# Shaping a nanobody against a Vaccinia virus protein

A tryptophan, the only one in the chain, sits in a loop of our target, the truncated IL-1 receptor antagonist from Vaccinia virus. Valine, proline and leucine follow it in the loop, while nearby strands carry a mix of acidic and uncharged side chains.

Target sequence: MDIYNDKGLQTIKLFNNEFDCIRNDIRELFKHVTDSDSIQLPMEDNSDIIENIRKILYRRLKNVECVDIDSTITFMKYDPNDDNKRTCSNWVPLTNNYMEYCLVIYLETPICGGKIKLYHPTGNIKSDKDIMFAKTLDFKSTKVLTGRKTIAVLDISVSYNRSITTIHYNDDVNIDIHTDKNGKELYNNR

The binder is a nanobody (VHH), a single antibody domain whose framework supports three variable loops, CDR1, CDR2 and CDR3.

Starting sequence: DVQLVESGGGVVQPGGSLRLSCVASGYTDSILYYGWYRQAPGKEREKVAHIFNDGNTDYADSAKGRFTISRDESKNTVYLQMNSLRPEDTAAYYCRAYDKEKQRAYWGQGTLVTVSS

Predicted structure:
Amino acid sequence: MDIYNDKGLQTIKLFNNEFDCIRNDIRELFKHVTDSDSIQLPMEDNSDIIENIRKILYRRLKNVECVDIDSTITFMKYDPNDDNKRTCSNWVPLTNNYMEYCLVIYLETPICGGKIKLYHPTGNIKSDKDIMFAKTLDFKSTKVLTGRKTIAVLDISVSYNRSITTIHYNDDVNIDIHTDKNGKELYNNR
Amino acid sequence: DVQLVESGGGVVQPGGSLRLSCVASGYTDSILYYGWYRQAPGKEREKVAHIFNDGNTDYADSAKGRFTISRDESKNTVYLQMNSLRPEDTAAYYCRAYDKEKQRAYWGQGTLVTVSS
């Protein structure tokens, strides 16, 4: 699913298996985390992961001039009955074809609950798939009901080229949204 | 490559002001933007402000209305004017430059700001 704001800038991007090529590498970086709910790891020493994320973003986003990936990965662990108010803080409105994003890569997906819930003007969205969303959106993580949730979070900044013609499509509606495109109207409320 | 050197940190009382400076040297022709970041003890590093090569600026909610990022191109220096400082602004402040051609970020060493009475 691709959702855009009124200036034609991407605000939500869902991924399927595009990050599978690096998912195990990220798990290996954090395999020894046992006691902490959250750890940050600088990534300069692991540039292959960052380069692959950049390649995936260039392939999946439209009209990209450049992608700046923050060199720090935040690992977050949730046990049953844990909830999380936010994974990224809100950011000021974007201007001049520039957008700040939070990229969430699931390392462990819970059996039930633990979804990213986004409050978008065109409709609320829930996802347990890898997701990139604009930091201008209000969001929360829903309670983990069964299973375990671990995620990797990165800060992404994208500069877009101006286009003479911009075409906006919602090409995926198979998440907990009951909308046709643009994410408007009724959806699954949790 | 780009080197960044911050200065201007110190101890100030709540409601006070500080101006941070970041001097950039080396090859700066392809820098897309400069930014100020901060990290308080035990907290995640957070972005504070950006200034782009075209002069446009962007701010975190926590900084908006109190902090101003600016650039003097003739001195290759980026400033962060911090007004109405609060104890929660206490952090190490870092300058960052992003080179769009090399797709690489450069960091300064940081300068410490302490806001306490």

All structures and binding effects described here come from computation, and none is measured at the bench. Residues are numbered sequentially along each chain, not by an antibody scheme. Every mutation is in the binder, and each design is made from and compared with the working design, the best one so far. At first this is the starting nanobody, which has no reliable modelled position on the target.

## Design 1: p.Tyr33Trp, p.Phe52Tyr and p.Tyr98Phe

One aromatic residue is exchanged for another in each CDR, at positions with no assignable contacts. The combination is disfavored by the calculation. The nanobody's placement stays uncertain, and no single mutation can be blamed.

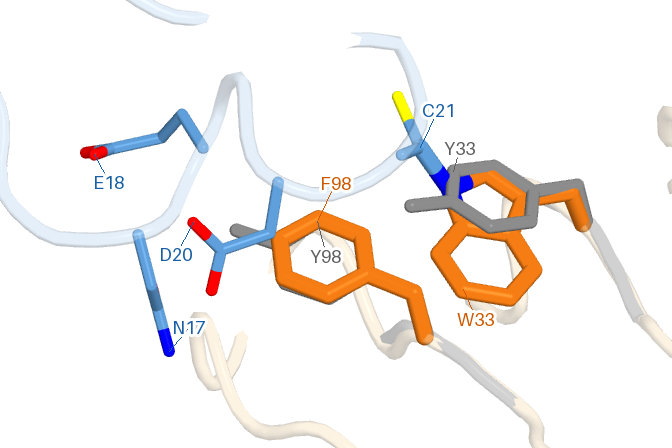
Mutations p.Tyr98Phe and p.Tyr33Trp, with the old binder laid onto the new pose, showing old side chains in gray, new ones in orange and target Asn17, Glu18, Asp20 and Cys21 in blue. Only one of the repeated predictions is pictured each time, with dashes for its possible hydrogen bonds; a bond that most other predictions lack is treated as absent in the text.

## Design 2: p.Gln103Ser

A CDR3 glutamine with no known partner shortens to serine. This is predicted to destabilize the complex. Neither version docks convincingly, so contacts offer no explanation.

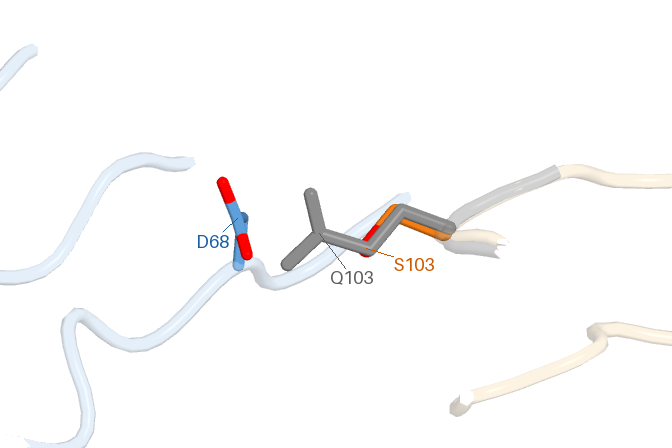
Mutation p.Gln103Ser near target Asp68, with the old binder laid onto the new pose.

## Design 3: p.Tyr33Gly

Binder Tyr33 in CDR1, its contacts undefined, loses its whole side chain. The change is expected to reduce affinity. Glycine generally makes loops more flexible, but without a trustworthy structure the cause remains open.

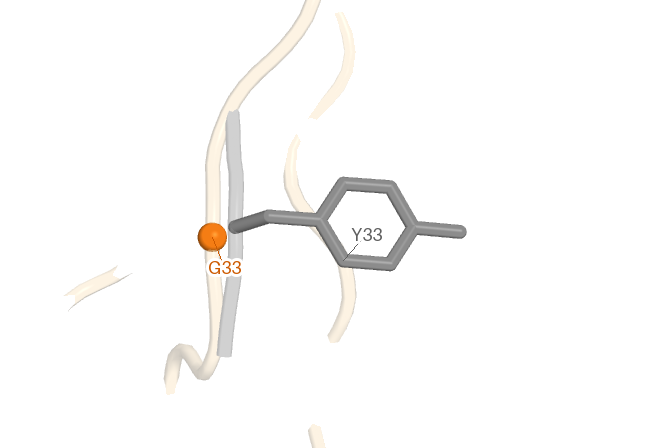
Mutation p.Tyr33Gly, with the old binder laid onto the new pose and no target residue close enough to draw.

## Design 4: p.Asn56Asp

In CDR2, an asparagine with no established contacts becomes a negatively charged residue of similar shape. The substitution is computed to be unfavorable. There is still no dependable interface to interpret, and the starting sequence remains the working design.

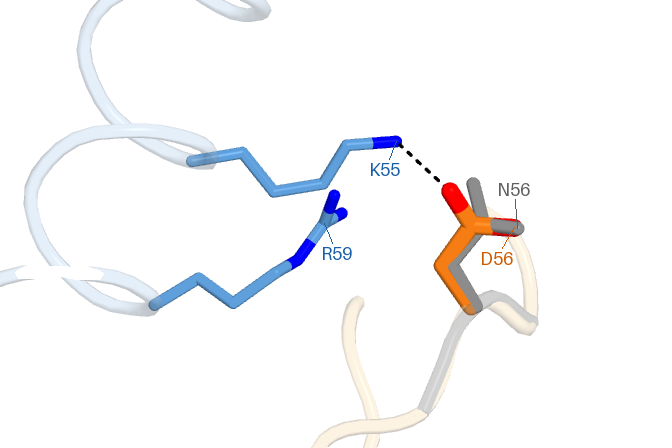
Mutation p.Asn56Asp near target Lys55 and Arg59, with the old binder superimposed on the new pose.

## Design 5: p.Tyr59Trp

Binder Tyr59 in CDR2, also without defined partners, takes on a larger ring system. The modelled interaction gets stronger, and Trp59 enters the working design.

The nanobody now settles into a credible position, with Trp59 against target Val92 and Leu94. The broad indole probably helps by covering these nonpolar loop residues.

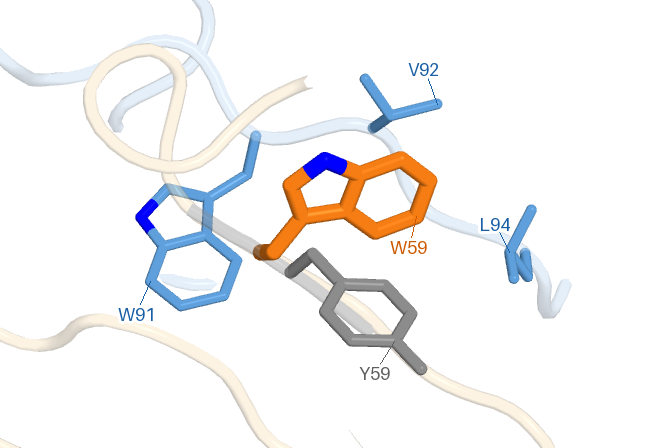
Mutation p.Tyr59Trp beside target Trp91, Val92 and Leu94.

## Design 6: p.Lys100Arg

Binder Lys100 in CDR3 forms a salt bridge with target Glu65 and rests against Cys66. Arginine keeps the positive charge. The mutation is predicted to destabilize the complex severely, and Lys100 stays.

The variant can no longer be placed reliably. Charge alone is apparently insufficient, perhaps because arginine's wide, flat end fits less well than lysine's compact amine.

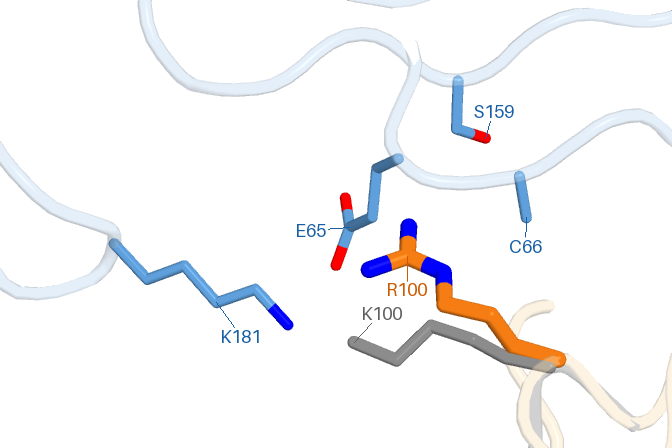
Mutation p.Lys100Arg laid onto the earlier pose, near target Glu65, Cys66, Ser159 and Lys181.

## Design 7: p.Tyr98Phe

Binder Tyr98 in CDR3 lies against target Cys66 and Asp68 and hydrogen-bonds to the backbone of Val67. Phenylalanine removes only its hydroxyl. This is expected to enhance affinity, and it is carried forward.

The ring keeps its packing, and binder Gln103 now bonds to the Val67 backbone, although a backbone hydrogen bond between binder Asp61 and target Asn90 disappears. The hydroxyl may be dispensable because another group can satisfy its partner. This mutation was also in Design 1, a reminder that a combined result says little about each part.

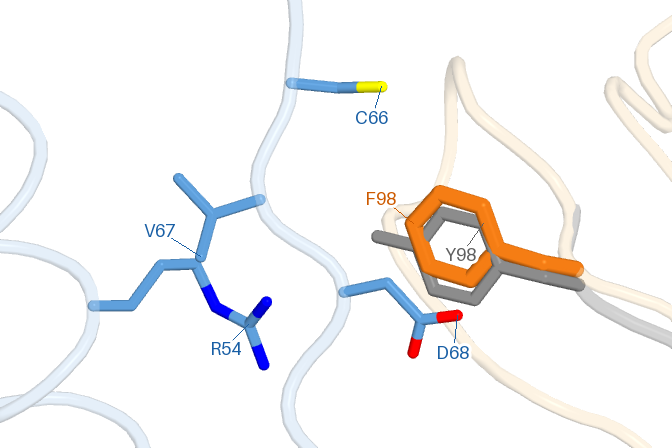
Mutation p.Tyr98Phe with target Arg54, Cys66, Val67 and Asp68.

## Design 8: p.Tyr33His

Binder Tyr33 hydrogen-bonds to target Asp68 and presses against both Asp68 and the target's own Tyr98. Histidine offers a smaller, more polar ring. The modelled interaction gets weaker, so tyrosine is retained.

His33 keeps the hydrogen bond but loses the packing, which suggests that tyrosine's ring matters. Elsewhere, binder Phe98 leaves target Cys66, binder Gln103 loses its bond to Val67, and binder Lys47 approaches the like-charged target Lys135.

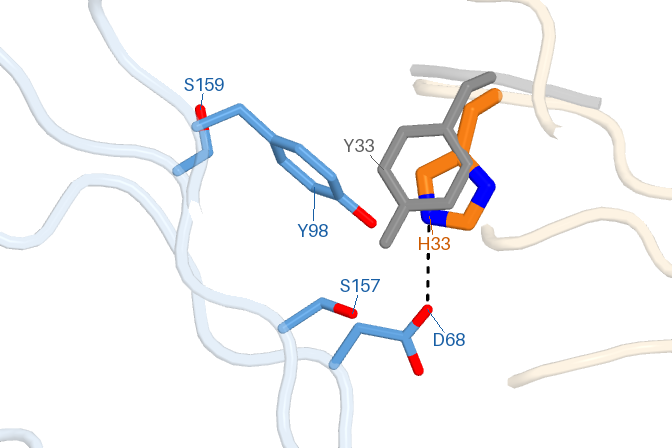
Mutation p.Tyr33His among target Asp68, Tyr98, Ser157 and Ser159.

## Design 9: p.Phe52Tyr, p.Gln103Thr and p.Ala105Ser

Binder Phe52 in CDR2 contacts target Tyr98. In CDR3, Gln103 lies against target Arg54, Tyr58 and Cys66 and hydrogen-bonds to Tyr58 and the Val67 backbone, while the backbone of binder Ala105 bonds to target Asp45. Changing all three is strongly disfavored by the calculation, and none is kept.

No dependable arrangement survives. Threonine may be too short to reach glutamine's partners, but its effect cannot be separated from the others.

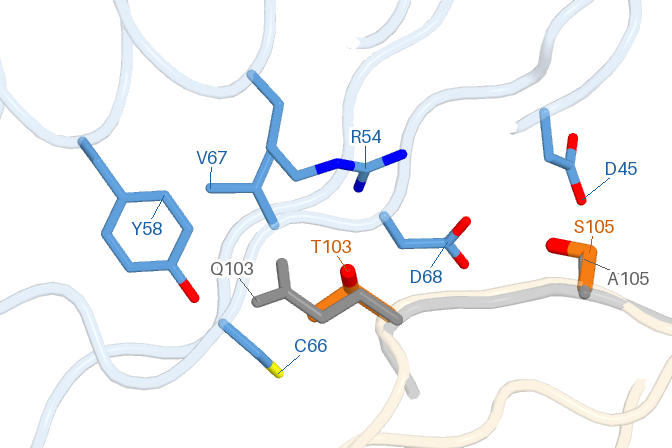
Mutations p.Gln103Thr and p.Ala105Ser laid onto the earlier pose, near target Asp45, Arg54, Tyr58 and Cys66.

## Design 10: p.Arg96Val

Binder Arg96 in CDR3, which forms a salt bridge with target Asp68, becomes short and nonpolar. A large reduction in affinity is expected, so arginine stays.

The docking becomes uncertain. Valine cannot pair with a carboxylate, which likely leaves Asp68 at the interface without a compensating charge.

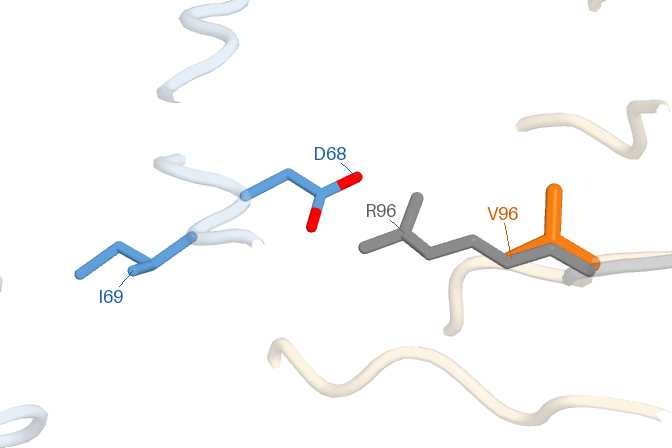
Mutation p.Arg96Val laid onto the earlier pose, beside target Asp68 and Ile69.

## Design 11: p.Asn56Tyr

Binder Asn56, which only grazes target Thr95, is replaced by a bulky aromatic. The result is computed to be unfavorable and is set aside.

Tyr56 contacts target Leu94 and Thr95 and hydrogen-bonds to the Leu94 backbone, while binder Asp58 loses its bond to that backbone. The new contacts seem to come at the expense of an existing one.

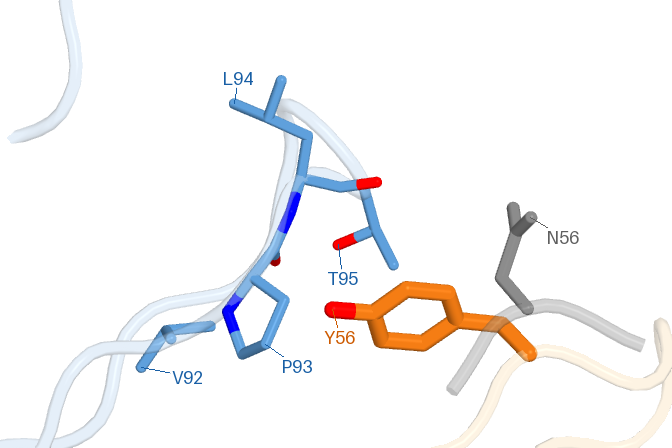
Mutation p.Asn56Tyr alongside target Val92, Pro93, Leu94 and Thr95.

## Design 12: p.Asn56Tyr, p.Lys100Asn and p.Gln103Tyr

The same change near target Thr95 is joined by two in CDR3, where Lys100 pairs with target Glu65 and Gln103 reaches target Arg54, Tyr58, Cys66 and Val67. The modelled interaction gets much weaker, leaving the working design unchanged.

The variant has no clear position on the target. Losing the salt bridge is a plausible cause, though this design does not isolate it.

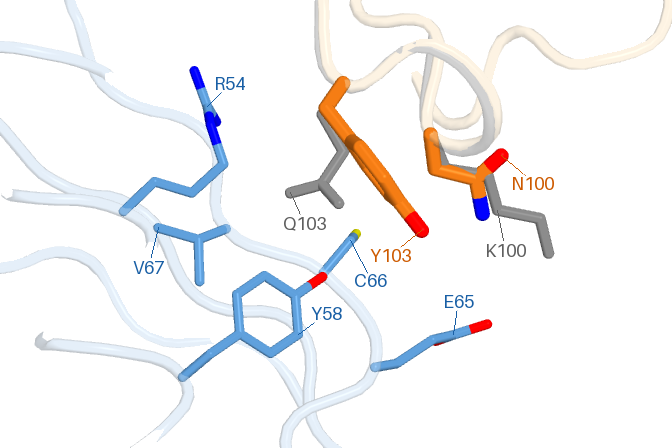
Mutations p.Gln103Tyr and p.Lys100Asn laid onto the earlier pose, near target Arg54, Tyr58, Glu65 and Cys66.

## Design 13: p.Lys100Leu

Binder Lys100, the partner of target Glu65 and Cys66, now becomes an uncharged hydrocarbon side chain. This is computed to be highly unfavorable, and lysine is kept.

The placement is again unreliable. Together with Design 6, this suggests that the position needs both lysine's charge and its slender shape.

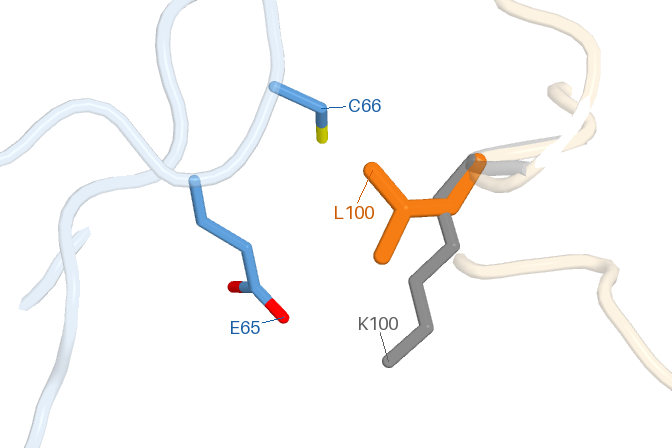
Mutation p.Lys100Leu laid onto the earlier pose, beside target Glu65 and Cys66.

## Design 14: p.Asp58Leu

Binder Asp58 in CDR2 touches target Trp91 and hydrogen-bonds to the backbones of Leu94 and Thr95. Leucine is similarly branched but nonpolar. The mutation is predicted to stabilize the complex and joins the working design.

Leu58 nestles against target Pro93, Leu94 and Tyr98. Aspartate's hydrogen bonds are gone, as is one between binder His50 and target Tyr98. Burying a charge means stripping away its water, so a hydrocarbon probably suits this largely nonpolar patch better.

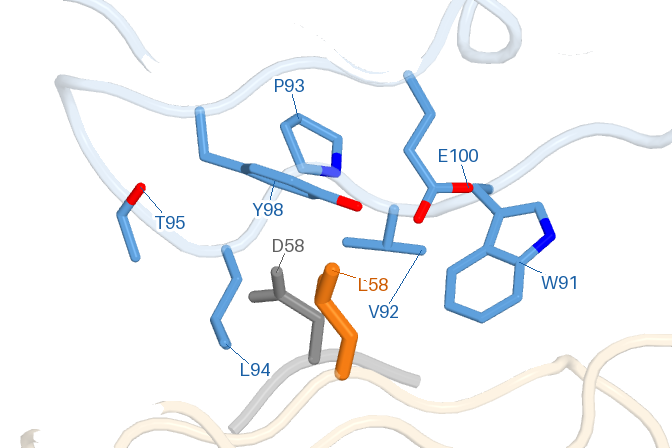
Mutation p.Asp58Leu with target Trp91, Pro93, Leu94, Thr95 and Tyr98.

## Design 15: p.Gln103Ser

This mutation returns in a defined interface, where binder Gln103 contacts target Arg54, Tyr58 and Cys66 and hydrogen-bonds to Arg54, Tyr58 and the Val67 backbone. Serine is expected to reduce affinity, and the working design is unchanged.

Ser103 retains only the packing against Arg54, presumably because it is too short to reach the rest.

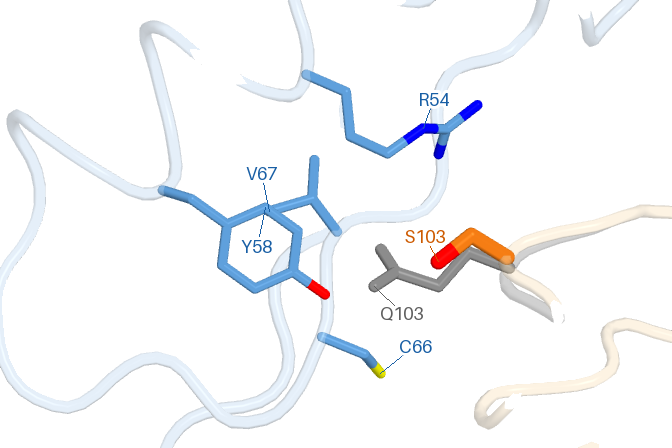
Mutation p.Gln103Ser facing target Arg54, Tyr58, Cys66 and Val67.

## Design 16: p.Tyr33Asp, p.Phe98Asn and p.Lys100Arg

Two binder rings become small polar groups: Tyr33, which contacts target Asp68 and Tyr98, and Phe98, which covers target Cys66 and Asp68. Binder Lys100, paired with target Glu65, becomes arginine. The calculation heavily disfavors the set, and it is dropped.

No reliable complex emerges. The arginine was already damaging alone in Design 6, and lost packing or repulsion between binder Asp33 and target Asp68 could add to that.

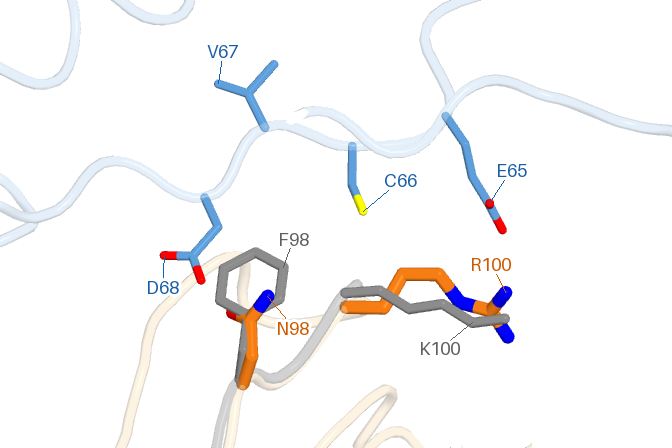
Mutations p.Phe98Asn and p.Lys100Arg laid onto the earlier pose, along target Glu65, Cys66, Val67 and Asp68.

## Design 17: p.Phe98Leu

Binder Phe98, lying over target Cys66 and Asp68, stays nonpolar but loses its ring. The modelled interaction gets far weaker, so phenylalanine remains.

Leu98 touches the same two residues. Binder Gln103 loses its bond to the target Val67 backbone, while binder His50 bonds to target Tyr98 and binder Leu58 reaches Thr95. These shifts hardly explain so large an effect, though a flat ring may fit the strand better than a branched chain.

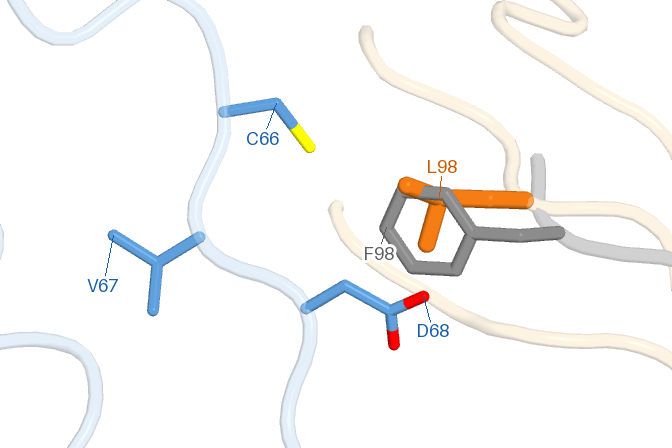
Mutation p.Phe98Leu over target Cys66, Val67 and Asp68.

## Design 18: p.Leu32Lys, p.Trp59Leu and p.Gln103Ser

Binder Leu32 in CDR1 only brushes target Cys66 and Ser159, and binder Trp59 by now makes just a glancing contact with target Trp91. Binder Gln103 still holds its network with target Arg54, Tyr58, Cys66 and Val67. Together, the three mutations are favored by the calculation, and all are adopted.

Lys32 forms a salt bridge with target Glu65. Leu59 remains marginal against target Trp91, which binder Ala60 now contacts, and Ser103 touches only Arg54. Since the serine alone was unfavorable, the other two mutations presumably outweigh it. The new salt bridge is an attractive explanation, but no design isolates it.

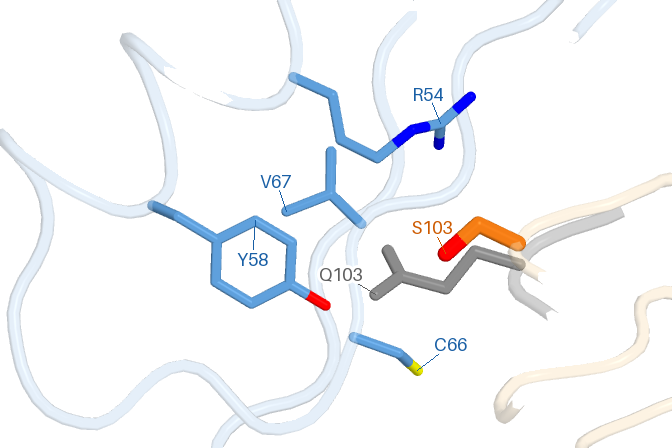
Mutation p.Gln103Ser with target Arg54, Tyr58, Cys66 and Val67.

## What this target wants from a binder

Design 18 is the best overall, carrying p.Leu32Lys, p.Asp58Leu, p.Tyr59Leu, p.Tyr98Phe and p.Gln103Ser relative to the start. Its interface is confidently modelled, and it is computed to be far more favorable than the starting nanobody.

Final sequence: DVQLVESGGGVVQPGGSLRLSCVASGYTDSIKYYGWYRQAPGKEREKVAHIFNDGNTLLADSAKGRFTISRDESKNTVYLQMNSLRPEDTAAYYCRAFDKEKSRAYWGQGTLVTVSS

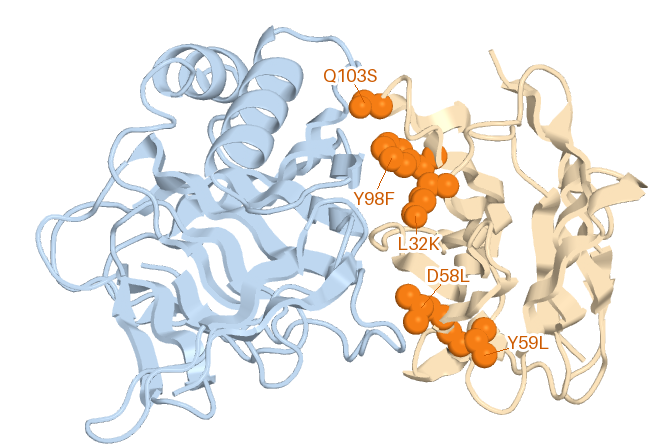
The whole final complex, with the target in pale blue, the binder in pale orange and side chains that differ from the start as orange spheres.

Along the target strand from Glu65 to Asp68, the predictions favor positive charges combined with aromatic rings. Binder Lys100 and Lys32 pair with Glu65, and binder Arg96 pairs with Asp68. Binder Phe98 covers the strand, while Tyr33 supplies both packing and a hydrogen bond. Single mutations support all of these except Lys32.

At the target's Trp91 loop and neighboring Tyr98, the predictions favor nonpolar contact, most clearly from binder Leu58, with Phe52 and Ala60 alongside. Tryptophan at binder position 59 helps establish the modelled complex but later proves replaceable in combination. The framework also takes part, with a salt bridge from Lys47 to target Glu100 whose importance is untested.

The calculations argue most strongly against arginine or leucine at binder position 100, valine at 96 and leucine at 98. They also disfavor histidine at 33, tyrosine at 56 and, on its own, serine at 103, even though the best design carries it.